# Reading a minibinder's interface with a bacterial nucleotidyltransferase

The starting design is an 85-residue helical minibinder that lays its first and fourth helices against a putative bacterial nucleotidyltransferase. Nothing here is measured in a lab: every structure and outcome is a computed prediction.

Target: MKYQEVITILKDHQSELNNKGVLHAGVFGSVARGEANVHSDIDLLIDLDENKIPDLFAYANLLSYIQDLFANSQVDIANRATLKPHVRPSTEKDYLNAF

Starting binder: MSEEEKEEIKERYFELLEKLKKVAGRYVKKAIDIMEEMLKSDDPKEYEEKFNETMELFKEASQTPSFDPKYYENFLYEVIELLNQ

Computed backbone of the complex, before any changes:
């Protein structure tokens, strides 16, 4: 899947993602670099409104919703607030914002 | 709490874990399997061993940017609290 398709899908579902606690979302990794193949995961970086995600039930609903948007690819979702320091520079360098 | 209430909560937790397993990576899937075993077990001696195994798997999963352990670790503590009721 190309990064333009990922960004379009995220933008098209922004209202529901906001309702489920996503403040901002975008793509990084091989898809963002234009290096993805049919087996590549889709790496998403998101900012969360923790007030809307109080527990694992709410978090699971969000993860399932996002995965269903990209049914033919495995989606890996990273929380910007807890992104590990050693991966943050490359992740931010690759990042393409959807909203 | 009654045994009926406890079993209803266990079923809710099991359903949640099955939903998460569909979207989880390898280490988290294994952790989910262990948490499901804890929920099915009536043997308190197993809970500490399985808690420790689960926490080690969360540590392994935390080596990737795509895993946020906070929600899973909080839930594991809820599972243990439920089982000790």
């Amino acid at each position: 899947m190309k990064y333009q398709e990922v960004i379009t899908i995220l933008k098209d579902h922004q209202s529901e993602l906001n309702n489920k606690g996503v403040l901002h979302a975008g793509v990084f990794g091989s898809v963002a670099r234009g290096e993805a193949n049919v087996h590549s995961d889709i790496d998403l970086l998101i900012d969360l409104d923790e007030n809307k995600i109080p527990d694992l039930f709410a978090y699971a609903n969000l993860l399932s919703y996002i995965q269903d948007l990209f049914a033919n690819s495995q989606v890996d979702i990273a929380n910007r607030a807890t992104l590990k320091p050693h991966v943050r520079p490359s992740t931010e360098k690759d990042y393409l914002n959807a909203f | 709490m009654s045994e009926e209430e406890k079993e209803e909560i266990k079923e809710r937790y099991f359903e949640l874990l099955e939903k998460l397993k569909k979207v989880a990576g390898r280490y988290v899937k294994k952790a989910i399997d262990i948490m499901e075993e804890m929920l099915k077990s009536d043997d308190p001696k197993e809970y500490e061993e399985k808690f420790n195994e689960t926490m080690e798997l969360f540590k392994e999963a935390s080596q990737t940017p795509s895993f946020d352990p906070k929600y899973y670790e909080n839930f594991l503590y809820e599972v243990i609290e439920l089982l000790n009721q």

The binder's R12, Y13 and L16 gather around target F57, while its L16, L20, Y71, Y72 and F75 surround target L56. Binder V23 rests on target L63 and Q67, and binder S66 on target D76. Polar links join binder K19 to target N61, binder D68 to target N79, and binder K70 to target E50.

Each mutant is built on the best design so far, the reference, and is dropped unless it beats it. Below, residues belong to the binder unless assigned to the target.

1. Is it true that P65->V + F75->V would impair recognition of the target? True, and the predicted drop is large. Loop residue 65 goes from grazing the target to packing against its F28 and V87. V75 still reaches target L56, but L20 loses it. Shrinking an aromatic ring and freeing a proline-stiffened loop could both be costly.

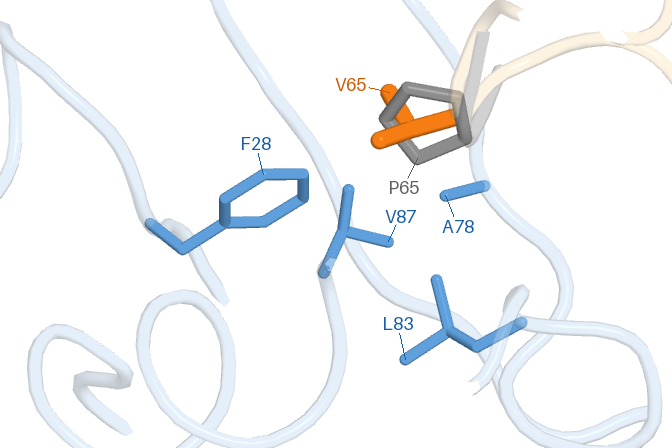
P65->V near target F28, A78, L83 and V87, with the old side chain gray, the new one orange and target residues blue. Each close-up shows one of several predicted models, with close polar atoms joined by dashes; a bond that most other predictions lack is treated as absent in the text.

2. Would K19->Q + K22->R make a stronger or weaker binder? Neither; predicted binding is comparable. On helix 1, Q19 keeps lysine's hydrogen bond to target N61 and adds bonds to the target's S64 and A60 backbone. R22 only brushes target S64. The extra bonds bring no evident benefit.

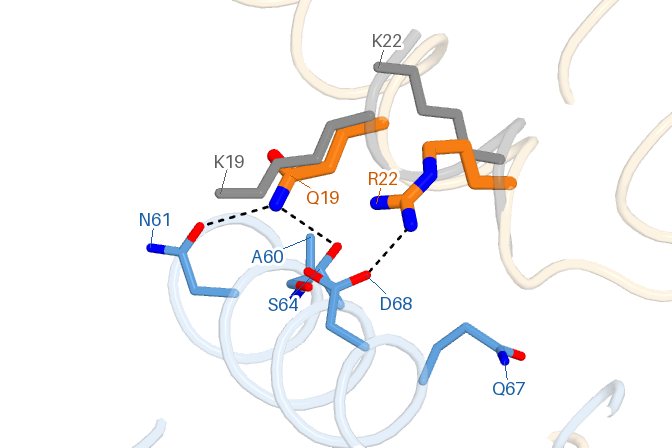
K19->Q + K22->R beside target A60, N61, S64 and Q67.

3. What does L20->I + S66->A + D68->L + K70->F do to binding? It suffers in the prediction. I20 keeps leucine's contacts, but A66 lets go of target D76, L68 trades the hydrogen bond to target N79 for packing, and F70 abandons the salt bridge to target E50. This edge of the site may need polar partners.

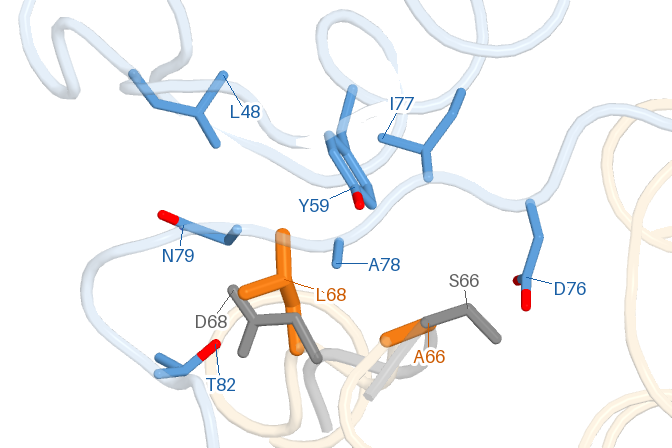
D68->L + S66->A near target Y59, D76, N79 and T82.

4. How does R12->H + L16->E + K19->R + F75->A compare with the reference? Its predicted affinity falls far short. H12 hardly reaches target F57, E16 loses target L56, and A75 offers that leucine only a methyl group. R19 now bonds to the target's F57 backbone. Less hydrophobic cover, with a carboxylate placed in it, is a plausible cause.

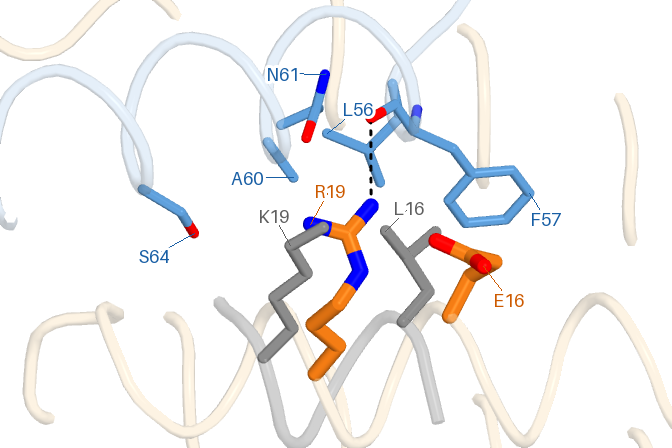
K19->R + L16->E around target L56, F57 and N61.

5. Is R12->K + L16->R + L20->T + P65->Y a gain, a loss or neutral? A predicted loss. Y65 gains packing and a hydrogen bond to target D43, and T20 keeps its neighbours. However, K12 and Y13 both leave target F57, and R16 leaves target L56. Loosening helix 1 seems to outweigh the new loop contacts.

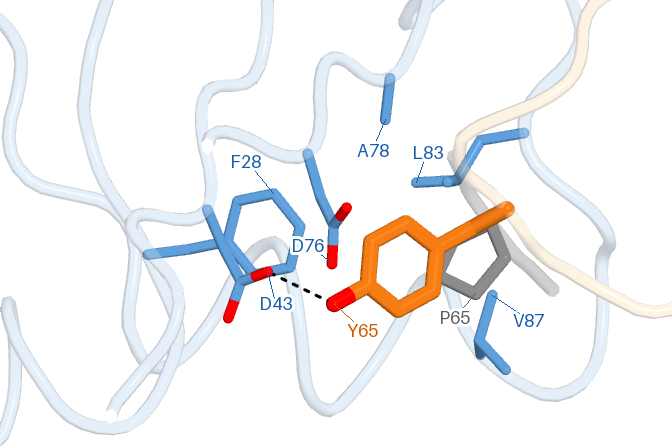
P65->Y among target F28, D43 and A78.

6. Would K19->R + V23->F impair recognition? No, predicted recognition stays steady. R19 bonds to target N61 just as lysine does. The larger F23 keeps valine's contacts with target L63 and Q67 and adds target S64, so there appears to be room for a ring here.

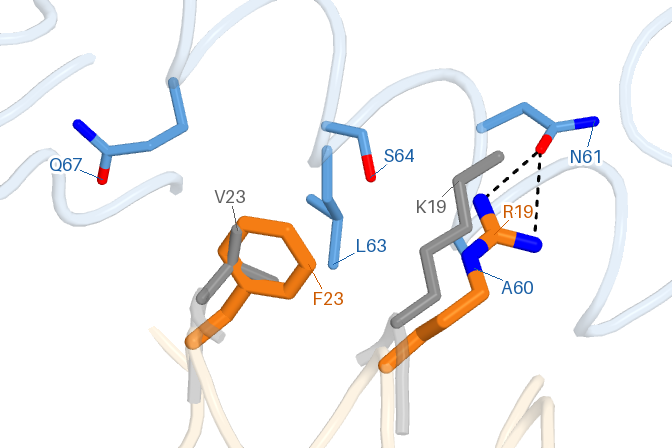
V23->F + K19->R beside target N61, L63, S64 and Q67.

7. With E15->A + L16->V + V23->F + S62->A, is the binder stronger or weaker? Stronger, by prediction, and this becomes the reference. V16 still covers target L56 and F57, F23 packs against target L63 and S64, and A15 stays out of contact. A62's backbone now bonds to target K84, and F75 extends to target F57. Y71 loses a hydrogen bond to the target's I53 backbone, which looks dispensable. No single mutation can take the credit.

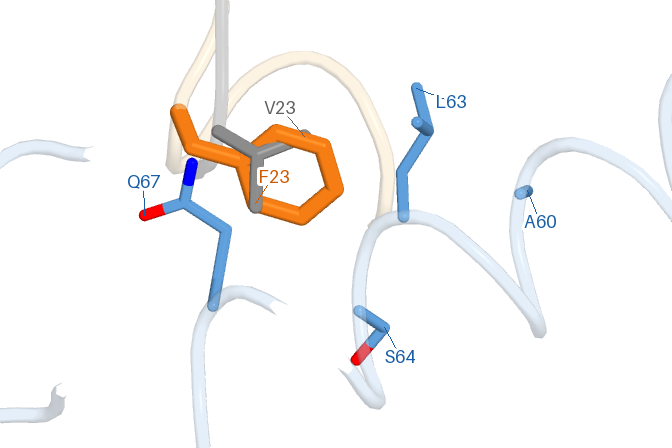
V23->F near target A60, L63, S64 and Q67.

8. How does S66->D + D68->E + K70->L + F75->M affect binding? Very unfavourably, in the model. E68 keeps its bond to target N79 and adds one to target T82. But D66 leaves target D76, perhaps repelled by the like charge, L70 cannot form the salt bridge, and M75 loses target F57.

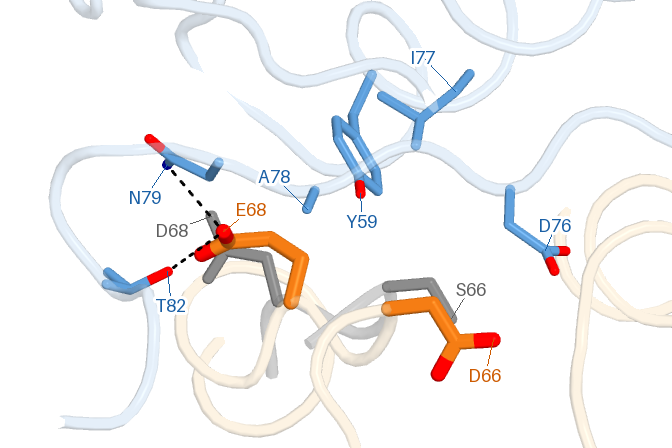
D68->E + S66->D near target Y59, D76, N79 and T82.

9. Where does Y13->H + L17->R + F23->M + S66->D stand against the reference? Far below it in predicted affinity. The mutant cannot be placed reliably on the target, so its contacts are unknown. It alters residues that sat against target F57, L63 and D76, and puts a charge at position 17, whose leucine may support the binder's own core.

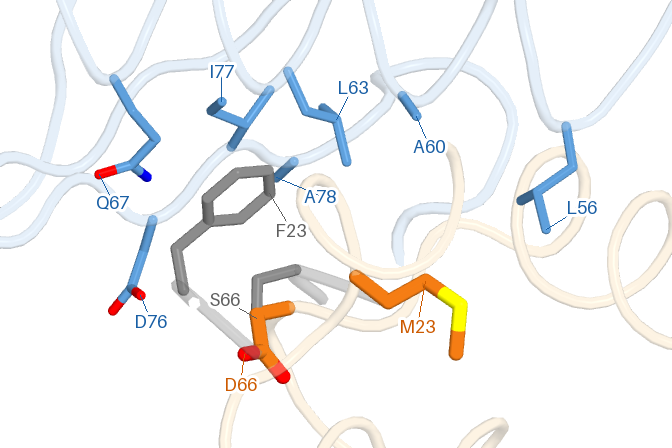
F23->M + S66->D laid onto the earlier design's pose, near target L63, Q67 and D76.

10. Does E11->R + K19->Q count as a gain, a loss or neutral? Neutral, as computed. Position 11 makes no lasting target contact with either charge. Q19 again adds bonds to the target's S64 and A60 backbone, without a clear payoff.

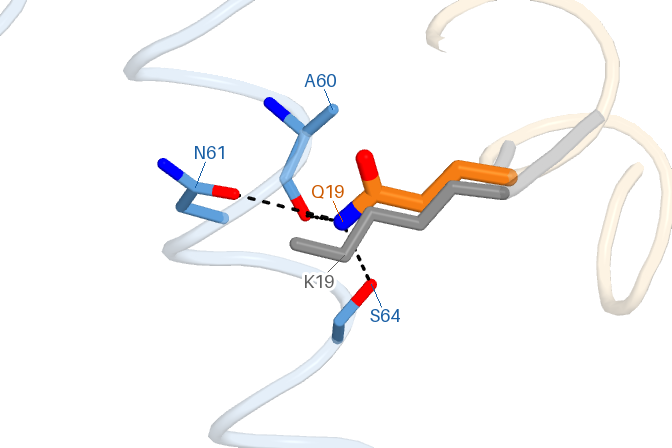
K19->Q beside target A60, N61 and S64.

11. On the current reference, is it true that K19->Q + K22->R would impair recognition? Not true; the prediction holds level. Q19 makes the same additional bonds and R22 merely skims target S64. Exposed hydrogen bonds may earn little because they replace bonds to water.

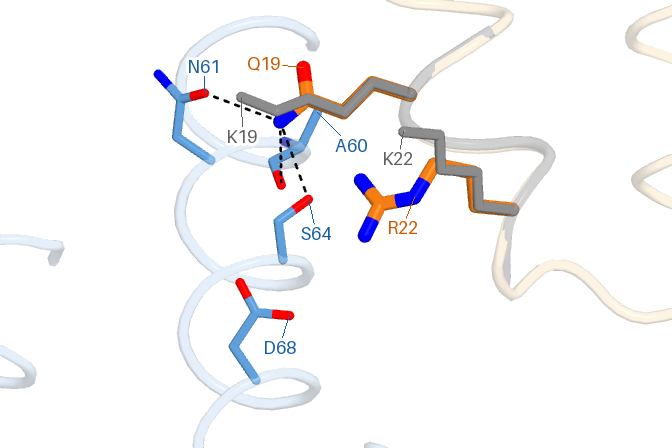
K19->Q + K22->R near target A60, N61 and S64.

12. Would you call K19->Q + V28->G stronger or weaker? Stronger in the model, and both mutations carry forward. Q19 bonds to the target's S64 and A60 backbone, giving up the bond to target N61. Position 28, in helix 2, has no stable target contact before or after. Since earlier Q19 mutants are neutral, G28 may help indirectly, but the contacts do not show how.

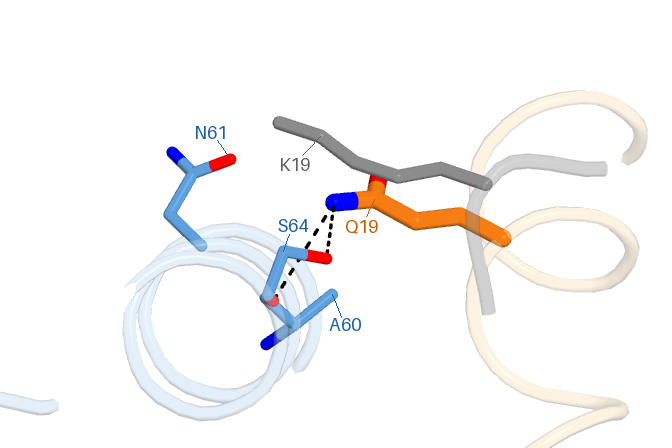
K19->Q next to target A60, N61 and S64.

13. What is the effect of R12->H + K70->L? Unfavourable: predicted binding declines. H12 still packs against target F57, while L70 gives up the salt bridge and scarcely meets target E50. The lost charge pair is the more visible explanation, though neither mutation is tested alone.

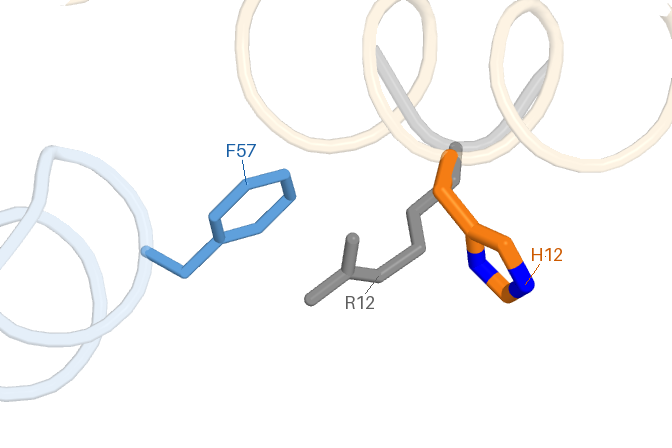
R12->H against target F57.

14. How does I9->K + Q19->R + D42->G + Q63->E measure up? It falls well short of the reference in predicted affinity. R19 loses the bond to the target's A60 backbone but bonds to target N61 and S64. Positions 9 and 42 stay off the target, and 63 still just grazes target K84. Arginine at 19 is tolerated earlier, so the contacts explain little; the binder's fold may be disturbed.

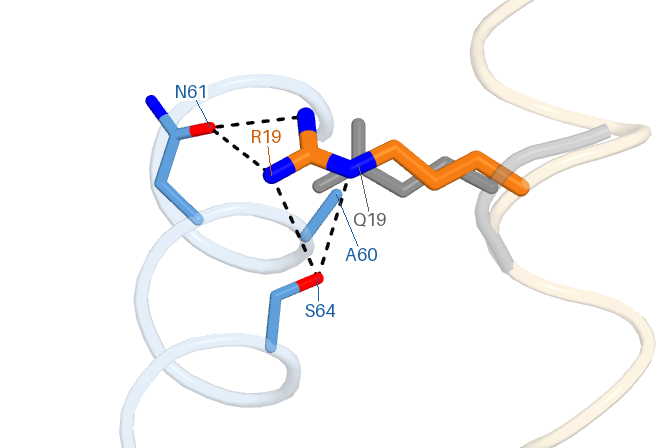
Q19->R beside target A60, N61 and S64.

15. Gain, loss or neutral for K22->Q + F23->N + K70->M + Y71->F? A large predicted loss. Q22 is out of contact, and the small, polar N23 surrenders the packing on target L63 and S64. M70 touches target E50 but cannot pair with its charge. F71 keeps tyrosine's packing and adds target L48, making positions 23 and 70 the likelier culprits.

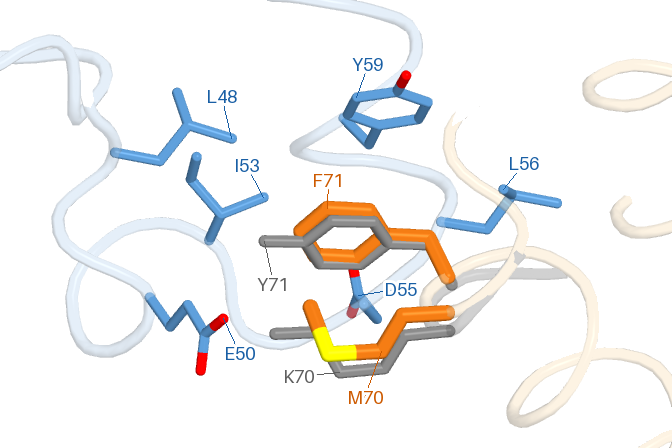
Y71->F + K70->M near target L48, E50, I53 and Y59.

16. Would P65->G + D68->N impair recognition? Yes, severely, according to the prediction. G65, like proline, touches the target only lightly, but probably leaves the loop more flexible. N68 loses the hydrogen bond to target N79, suggesting that a neutral amide is a poor stand-in for the carboxylate.

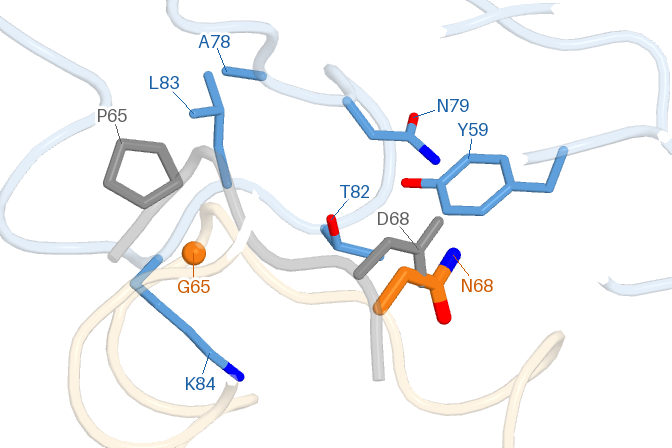
P65->G + D68->N near target N79, T82, L83 and K84.

17. Does L17->Q + Q63->E give a stronger or weaker binder? A much weaker one is predicted, with no dependable bound pose. In the reference, L17 only brushes target L56 and Q63 only brushes target K84. Such slight contacts cannot explain the drop, so these residues may matter for the binder's own shape.

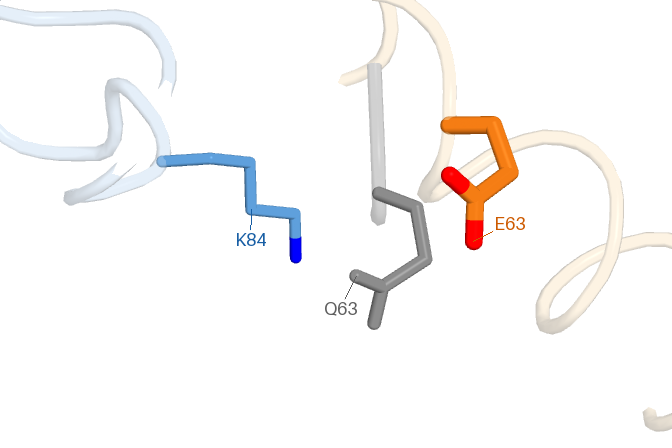
Q63->E near target K84.

The best design overall is mutant 12, which carries E15->A + L16->V + K19->Q + V23->F + V28->G + S62->A. It is predicted to bind better than the start, with a confidently modelled interface.

Final binder: MSEEEKEEIKERYFAVLEQLKKFAGRYGKKAIDIMEEMLKSDDPKEYEEKFNETMELFKEAAQTPSFDPKYYENFLYEVIELLNQ

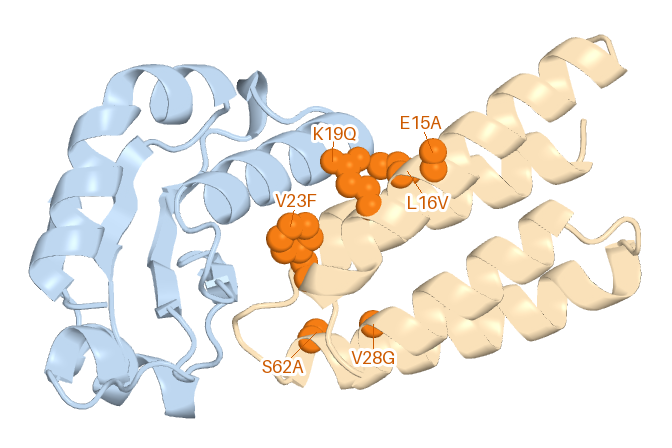
The final complex, with the target pale blue, the binder pale orange and side chains that differ from the start as orange spheres.

So what does this target want? The predictions favor hydrophobic cover over its L56 and F57, supplied by the binder's Y13, V16, L20, Y72 and F75, with R12 alongside. They also favor aromatic Y71 against target I53 and Y59, and a hydrophobic residue at 23, valine or phenylalanine, against target L63. At the polar edge, they favor keeping K70 for target E50 and D68 for target N79. Position 19 accepts lysine, glutamine or arginine.

Because the mutations come in groups, the warnings are inferences. The predictions argue against charge at 16, polar residues at 17, acids at 63 or 66, and replacing P65, K70 or F75. Extra contacts elsewhere do not appear to make up for those changes.